The target was an archaeal protein containing an N-acetyltransferase domain: MDIRDAIEDDAERLAALADGPPDVMRNLVHDRTVRVAEEDDSIVGFVSFDAERGTVHVTQLAGSSDACEELLTDPIEFARREHMTVELLLPEDESQVRTAVEAVGFTSTGNGPRFDGQETTRYRLEPERAEH

The starting design was a 69-residue minibinder: GPLDFASFEELLAWAEEQAKNFPEHAEWLDRLIDLARQHVEKGAAGTPAAIAILAAVVYYLQDRIEERQ

Predicted complex (target, then binder):
Amino acid sequence: MDIRDAIEDDAERLAALADGPPDVMRNLVHDRTVRVAEEDDSIVGFVSFDAERGTVHVTQLAGSSDACEELLTDPIEFARREHMTVELLLPEDESQVRTAVEAVGFTSTGNGPRFDGQETTRYRLEPERAEH
Amino acid sequence: GPLDFASFEELLAWAEEQAKNFPEHAEWLDRLIDLARQHVEKGAAGTPAAIAILAAVVYYLQDRIEERQ
């Protein structure tokens, strides 16, 4: 499994993974930081993340639990180097993604907002320090 | 308790209004809100992708509002 930068030609495959519109996924790749997980020339997952005011926000994460664990490496390592936390929100029905998020050390910090009856959960990770 | 929105349109409108109170973060917030709006406009409001974007904006704004109190 290899991690690489997304390109705009990935948009159709990202749309399938995220259950989203291809042209919106193309705009995501153009405007944001997006990494893809690749296995045997197939895209098996992706992540989008941004840093703002001491926090790395993971705003998109899709794929199998194994792909999501690998994809979380880059935002966590960035946060460690920059002395930031990592945060994300998950809808309650994203079980594979939640498995990966918990496996890499995120903890629930409470309920997120509810959308049309759909529950979300807030997750946070403080990367460990390089010394001590 | 947590914020409870009857629709994604209601959430989007709330986020747009709250973002006006934090002009120091306008570039980042406006880009995420615009991405969420694109999902709504394409009929994808209830998808995991749209939820994740809007949730990140709401999470961020709630923290900034709490810090000002």

The binder's N-terminal loop paired backbone to backbone with target R114 and D116, beside a hydrophobic cluster around target F115. Binder helix 2 ran past target V24, R32 and E52, while helix 3 crossed the strands carrying target Q60, L89 and R122. All structures and binding outcomes here were computed, and none was measured at the bench. Each step changed the working design, meaning the best binder so far.

Step 1 was Q38→L + T47→Q. Binder Q38 had touched target V24 and hydrogen-bonded to N27, and binder T47 had rested on target D19. Predicted binding was greatly reduced. No reliable pose emerged, so contacts could not explain the loss, and neither change could be blamed alone.

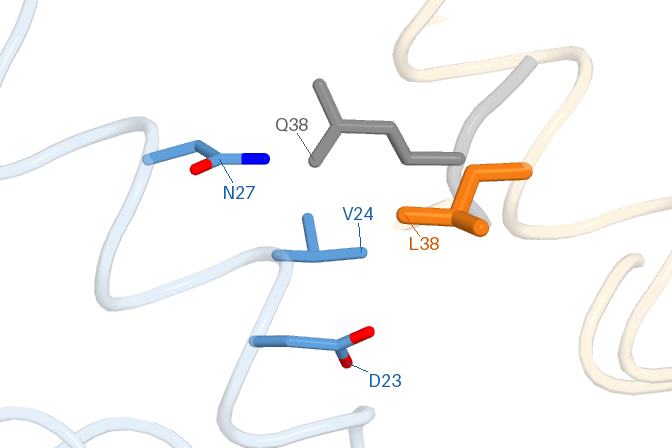
Q38→L near target D23, V24 and N27, with the old side chain gray, the new one orange and target residues blue. Throughout, dashed lines are the polar contacts of just the one model drawn; the text goes by what most predictions agree on, which may be fewer bonds.

Step 2 made W28→K + G46→Q. The tryptophan had lain against target E52 and H57, while the glycine had no steady partner. This variant was expected to be a weaker binder, and its placement was uncertain. Losing the broad ring may have mattered, as may losing a flexible loop glycine.

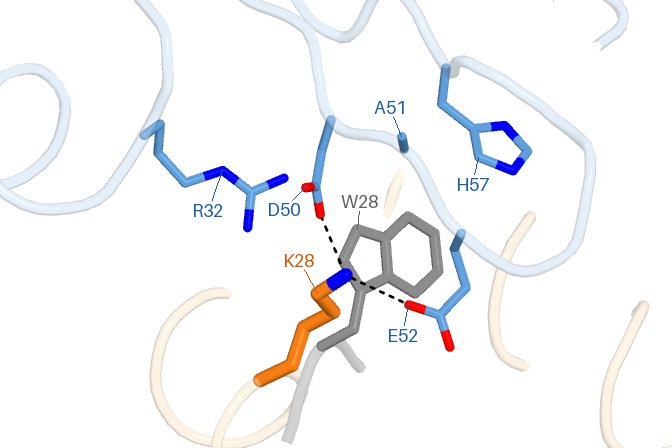
W28→K beside target R32, D50, E52 and H57.

Step 3 combined P48→H + A56→T in helix 3. The proline had touched target E94, and the alanine had scarcely reached target T59 and L89. Predicted binding was greatly improved, and this became the working design. The histidine met target P91 and hydrogen-bonded to D93 and E94, while the threonine packed against target H57 and T59. Bonds to the acidic loop or a closer fit over the strands could have helped.

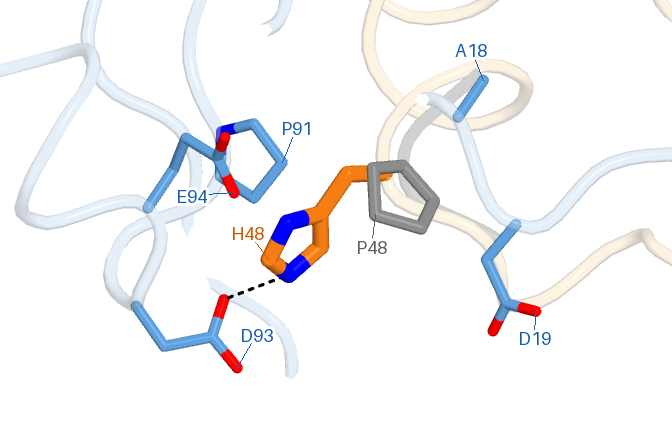
P48→H beside target P91, D93 and E94.

Step 4 was H39→F + Y59→T. The histidine had touched target V24, and the tyrosine target L89 and R122. The result was expected to be a stronger binder, and both changes were carried forward. The phenylalanine covered target P21 as well as V24, and the threonine kept the tyrosine's partners. A nonpolar ring plausibly suited that proline and valine patch, though the changes were not separated.

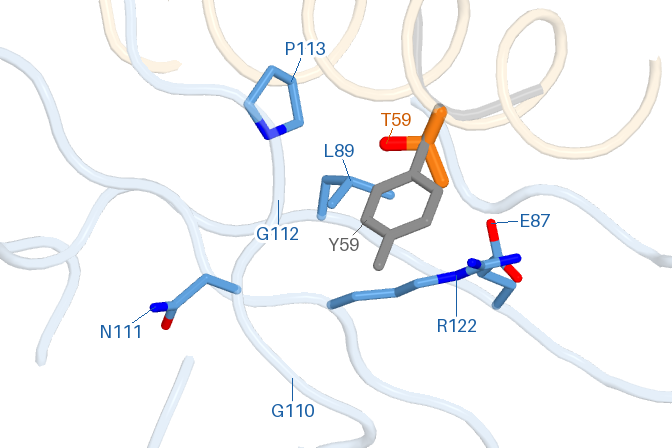
Y59→T near target E87, L89, P113 and R122.

Step 5 tried A49→Y + V58→F. The alanine's backbone had hydrogen-bonded to target Q60, and the valine had touched target P113. Predicted binding was reduced. The tyrosine kept that bond and added packing with target A18, F46 and A62, while the phenylalanine stayed on P113. The contacts gave no clear cause, although either ring may have been awkward to accommodate.

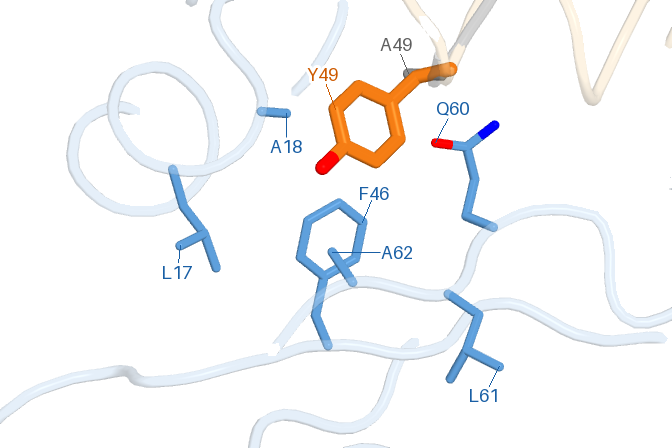
A49→Y among target A18, F46, Q60 and A62.

In step 6, I53→L altered a helix 3 residue lying against target Q60. Predicted binding was essentially unchanged, and the isoleucine stayed. Leucine only grazed target T59 and Q60, suggesting that close packing here contributed little.

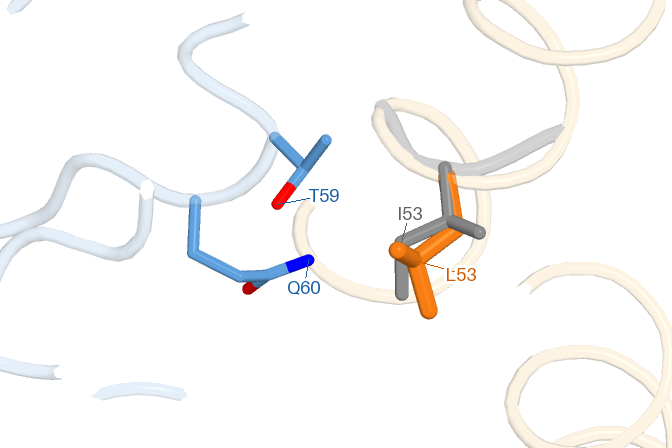
I53→L beside target T59 and Q60.

Step 7 made I51→W + A55→W. The isoleucine had touched target P91, F115 and Q118, and the alanine target L89, P113, F115 and T120. A weaker binder was expected. Binder W51 retained only target F115, and binder W55 lost target L89 while reaching P91 and Q118. The binder's N-terminal loop also lost its backbone bonds to target R114, as though the added bulk had disturbed the pairing.

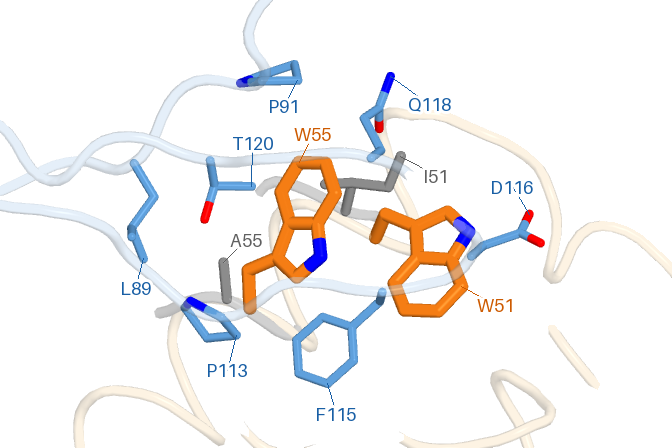
I51→W + A55→W among target L89, P91, P113, F115 and T120.

Step 8 took A55→W alone, replacing the same alanine beside target L89 and the F115 loop. Predicted binding was sharply reduced. The tryptophan again missed target L89, and the binder's L11, H48 and I51 lost packing with target F115, D93 and P91, respectively. Position 55 probably needed a small side chain for helix 3 to sit close.

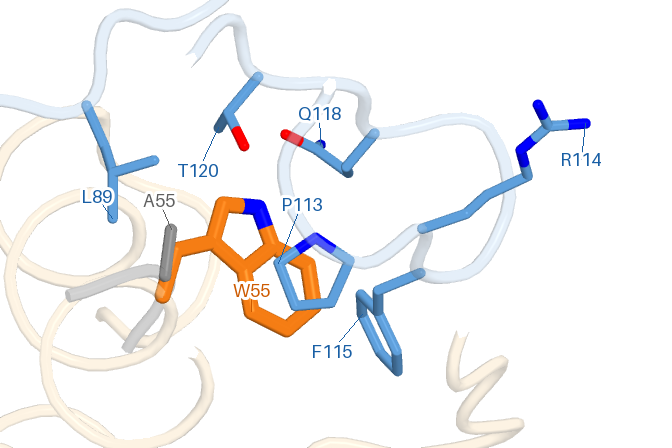
A55→W beside target L89, P113, F115 and T120.

Step 9 was L32→K + T47→S. The leucine had packed against target R32 and T59, and the threonine against target D19. With predicted binding about the same, neither change was kept. The lysine formed a salt bridge to target D50, and the serine made only glancing contact. A charge pair may have compensated for lost packing.

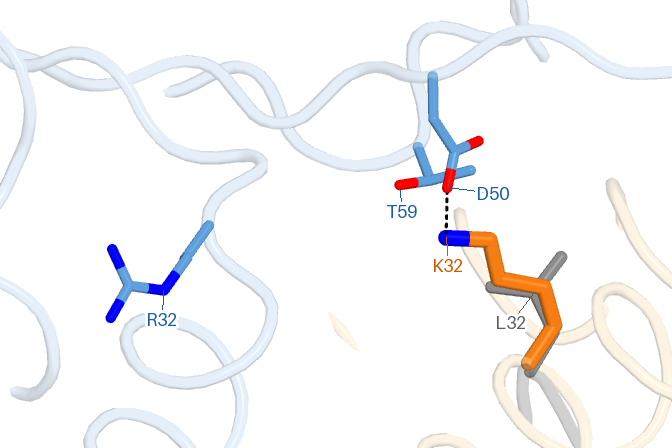
L32→K near target R32, D50 and T59.

Step 10 paired L32→Q + H48→P, replacing that leucine and the histidine that touched target P91, D93 and E94. Predicted binding hardly moved, and the working design stood. The glutamine hydrogen-bonded to target R32 and D50, while the restored proline touched only target E94. This hinted that binder T56 had mattered more than H48 in step 3, unless the glutamine was masking a loss.

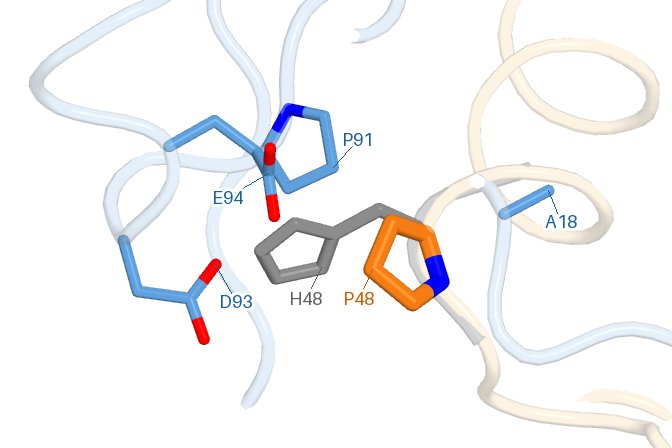
H48→P near target A18, P91, D93 and E94.

Step 11, L11→G, changed a helix 1 residue that had leaned on target F115. Predicted binding was improved, and the glycine joined the working design. It scarcely reached target F115, which binder F8 also left, while binder K42 gained packing with target V24 and binder T56 with target T59. Removing bulk may have let the binder settle differently, but glycine usually destabilizes helices, and the contacts did not clearly explain the gain.

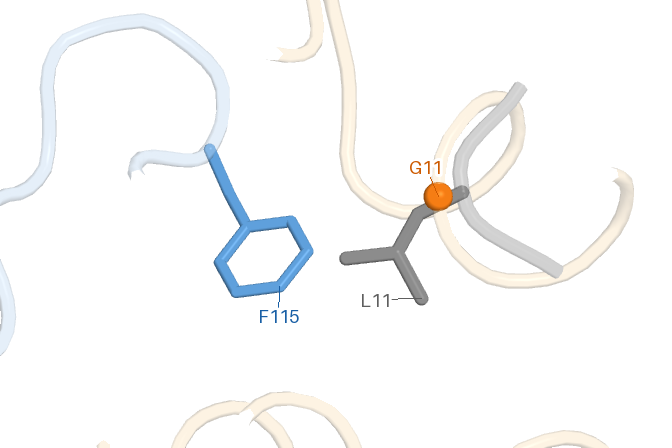
L11→G beside target F115.

Step 12 tried H25→M + I53→V. The loop histidine had hydrogen-bonded to target E52 and R53, and the isoleucine had touched target Q60. Predicted binding stayed level, so the pair was set aside. Methionine lay against target R53 without the hydrogen bonds, and valine only brushed the strand. Those bonds may have been worth little, as is common where water competes for them.

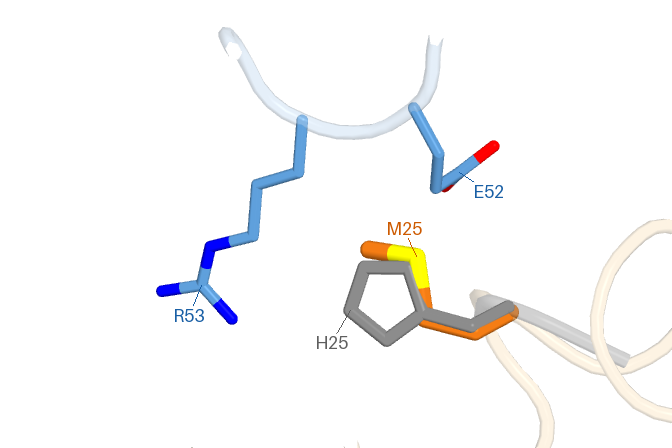
H25→M beside target E52 and R53.

Step 13 made L35→F + V58→A. The leucine had skimmed target V24, L28 and R32, and the valine had touched target P113 and F115. The variant was expected to bind about equally well and was not kept. The phenylalanine reached target N27, L28, D31 and R32, while the alanine nearly lost contact. A gain on helix 2 may have offset a loss on helix 3.

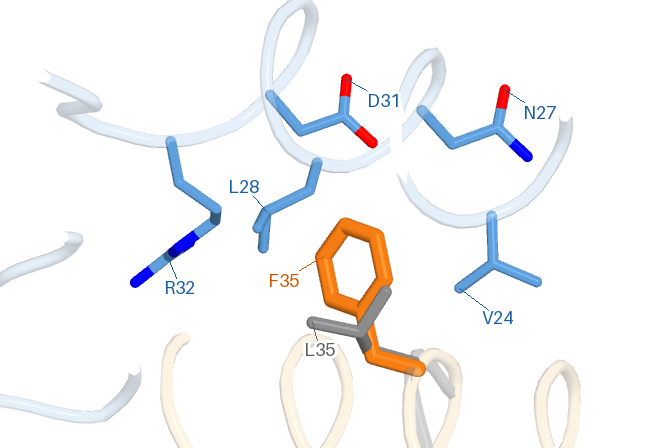
L35→F among target V24, N27, L28, D31 and R32.

In step 14, A49→K replaced the alanine whose backbone bonded to target Q60. Predicted binding was effectively unchanged, and the alanine remained. Lysine preserved that bond and added a salt bridge to target E94, but binder H48 lost its own hydrogen bond there. The two side chains may have competed for one partner.

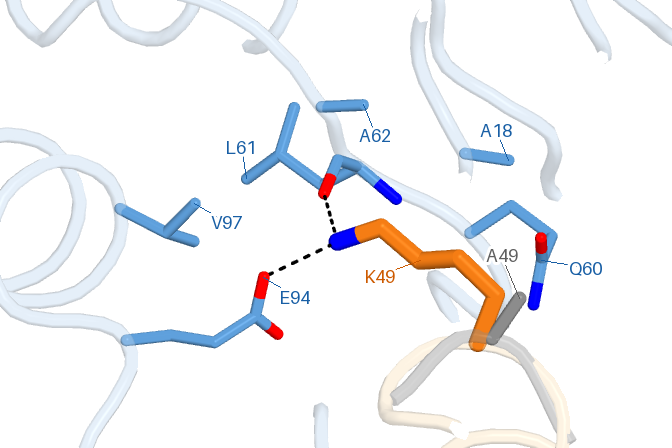
A49→K near target A18, Q60, L61, A62 and E94.

Step 15 combined H25→V + Q38→L. The histidine had bonded to target E52 and R53, and the glutamine to target N27. There was no clear shift in predicted binding, and neither was adopted. The valine made little contact, while the leucine packed against target V24 and N27. Leucine's acceptance here cast suspicion on T47→Q in step 1, although the surrounding design now differed.

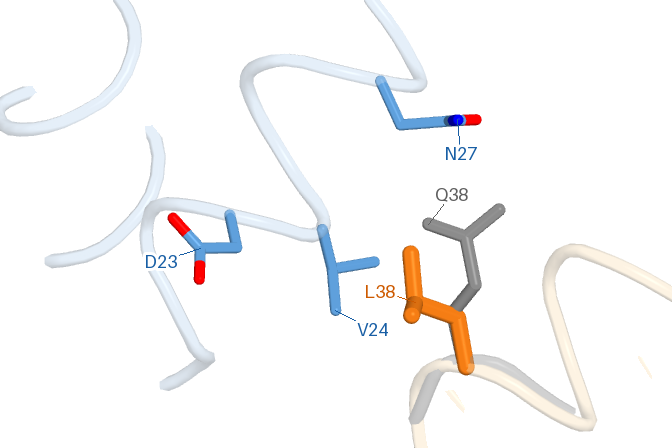
Q38→L beside target D23, V24 and N27.

Step 16 was A36→I + D63→E. The alanine had no lasting target contact, and the aspartate had formed a salt bridge with target R122. Predicted binding was similar, leaving the working design in place. The isoleucine found no partner either. The longer glutamate bridged target R122 and R124 but approached target E87, so repulsion may have cancelled the added attraction.

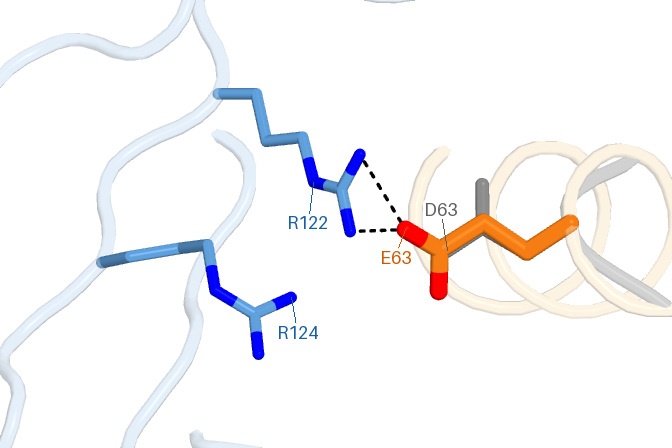
D63→E beside target R122 and R124.

Step 17 tried K42→E + A49→S. The lysine had touched target P21 and V24 and paired with D23, while the alanine's backbone had bonded to target Q60. Expected binding was about the same, and both changes were dropped. Glutamate kept the P21 and V24 packing despite facing a like charge, and serine added a hydrogen bond to target Q60. Either the salt bridge mattered little or the serine made up for it.

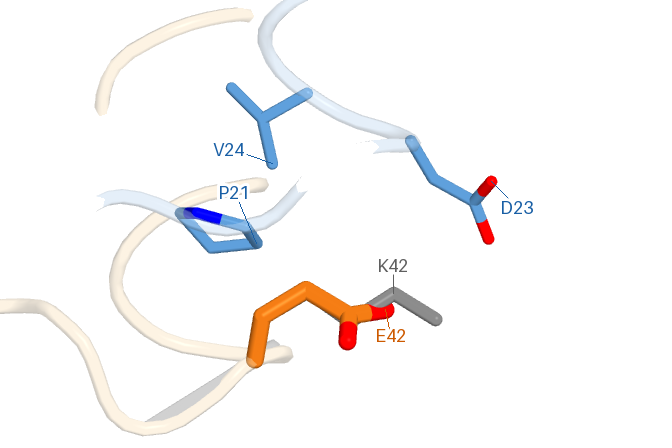
K42→E beside target P21, D23 and V24.

Step 18 made T47→N + H48→K. The threonine had grazed target D19, and the histidine had touched target P91, D93 and E94. Predicted binding was roughly unchanged, and the pair was not retained. The asparagine bonded to the backbone of target D19, and the lysine to that of target L17 while also pairing with E94. One set of polar contacts seemed to substitute for another.

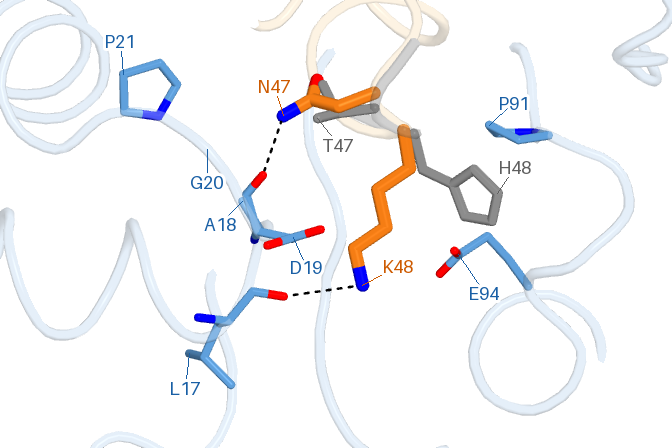
T47→N + H48→K near target L17, A18, D19, P91 and E94.

The best design overall carried L11→G + H39→F + P48→H + A56→T + Y59→T. Its interface was confidently modelled, and it was expected to be a far stronger binder than the start.

Its sequence was: GPLDFASFEEGLAWAEEQAKNFPEHAEWLDRLIDLARQFVEKGAAGTHAAIAILATVVTYLQDRIEERQ

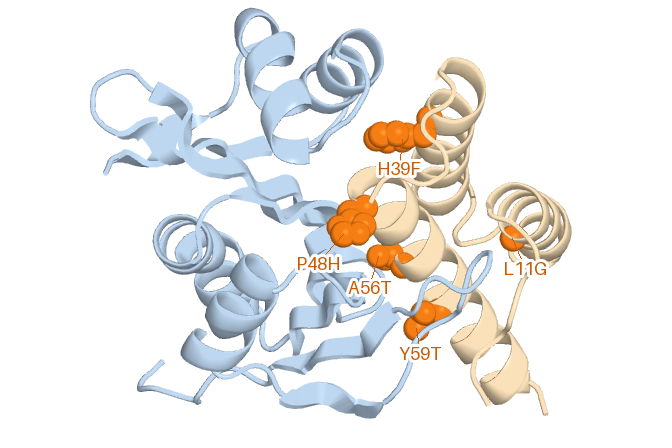
The final complex, with the target pale blue, the binder pale orange and side chains that differ from the start as orange spheres.

The predictions favored a binder whose L3 and F5 backbones paired with the target's R114 to D116 loop, with helix 3 seated close to the strands. On that helix they favored a small A55, with aliphatic I51, L54 and V58 around target F115, and on helix 1 they preferred glycine to leucine at 11. Binder H48 by the acidic loop with T56 on the strands was favored as a pair, as was nonpolar F39 over target P21 and V24 with a compact threonine at binder position 59. An aromatic W28 on the binder, against target E52 and H57, appeared worth keeping.

Binder positions 25, 32, 53 and 63 tolerated the alternatives tried, and variants with new salt bridges brought no clear predicted gain. The predictions argued most directly against bulk at binder position 55, and also disfavored the pairs Q38→L + T47→Q, W28→K + G46→Q and A49→Y + V58→F.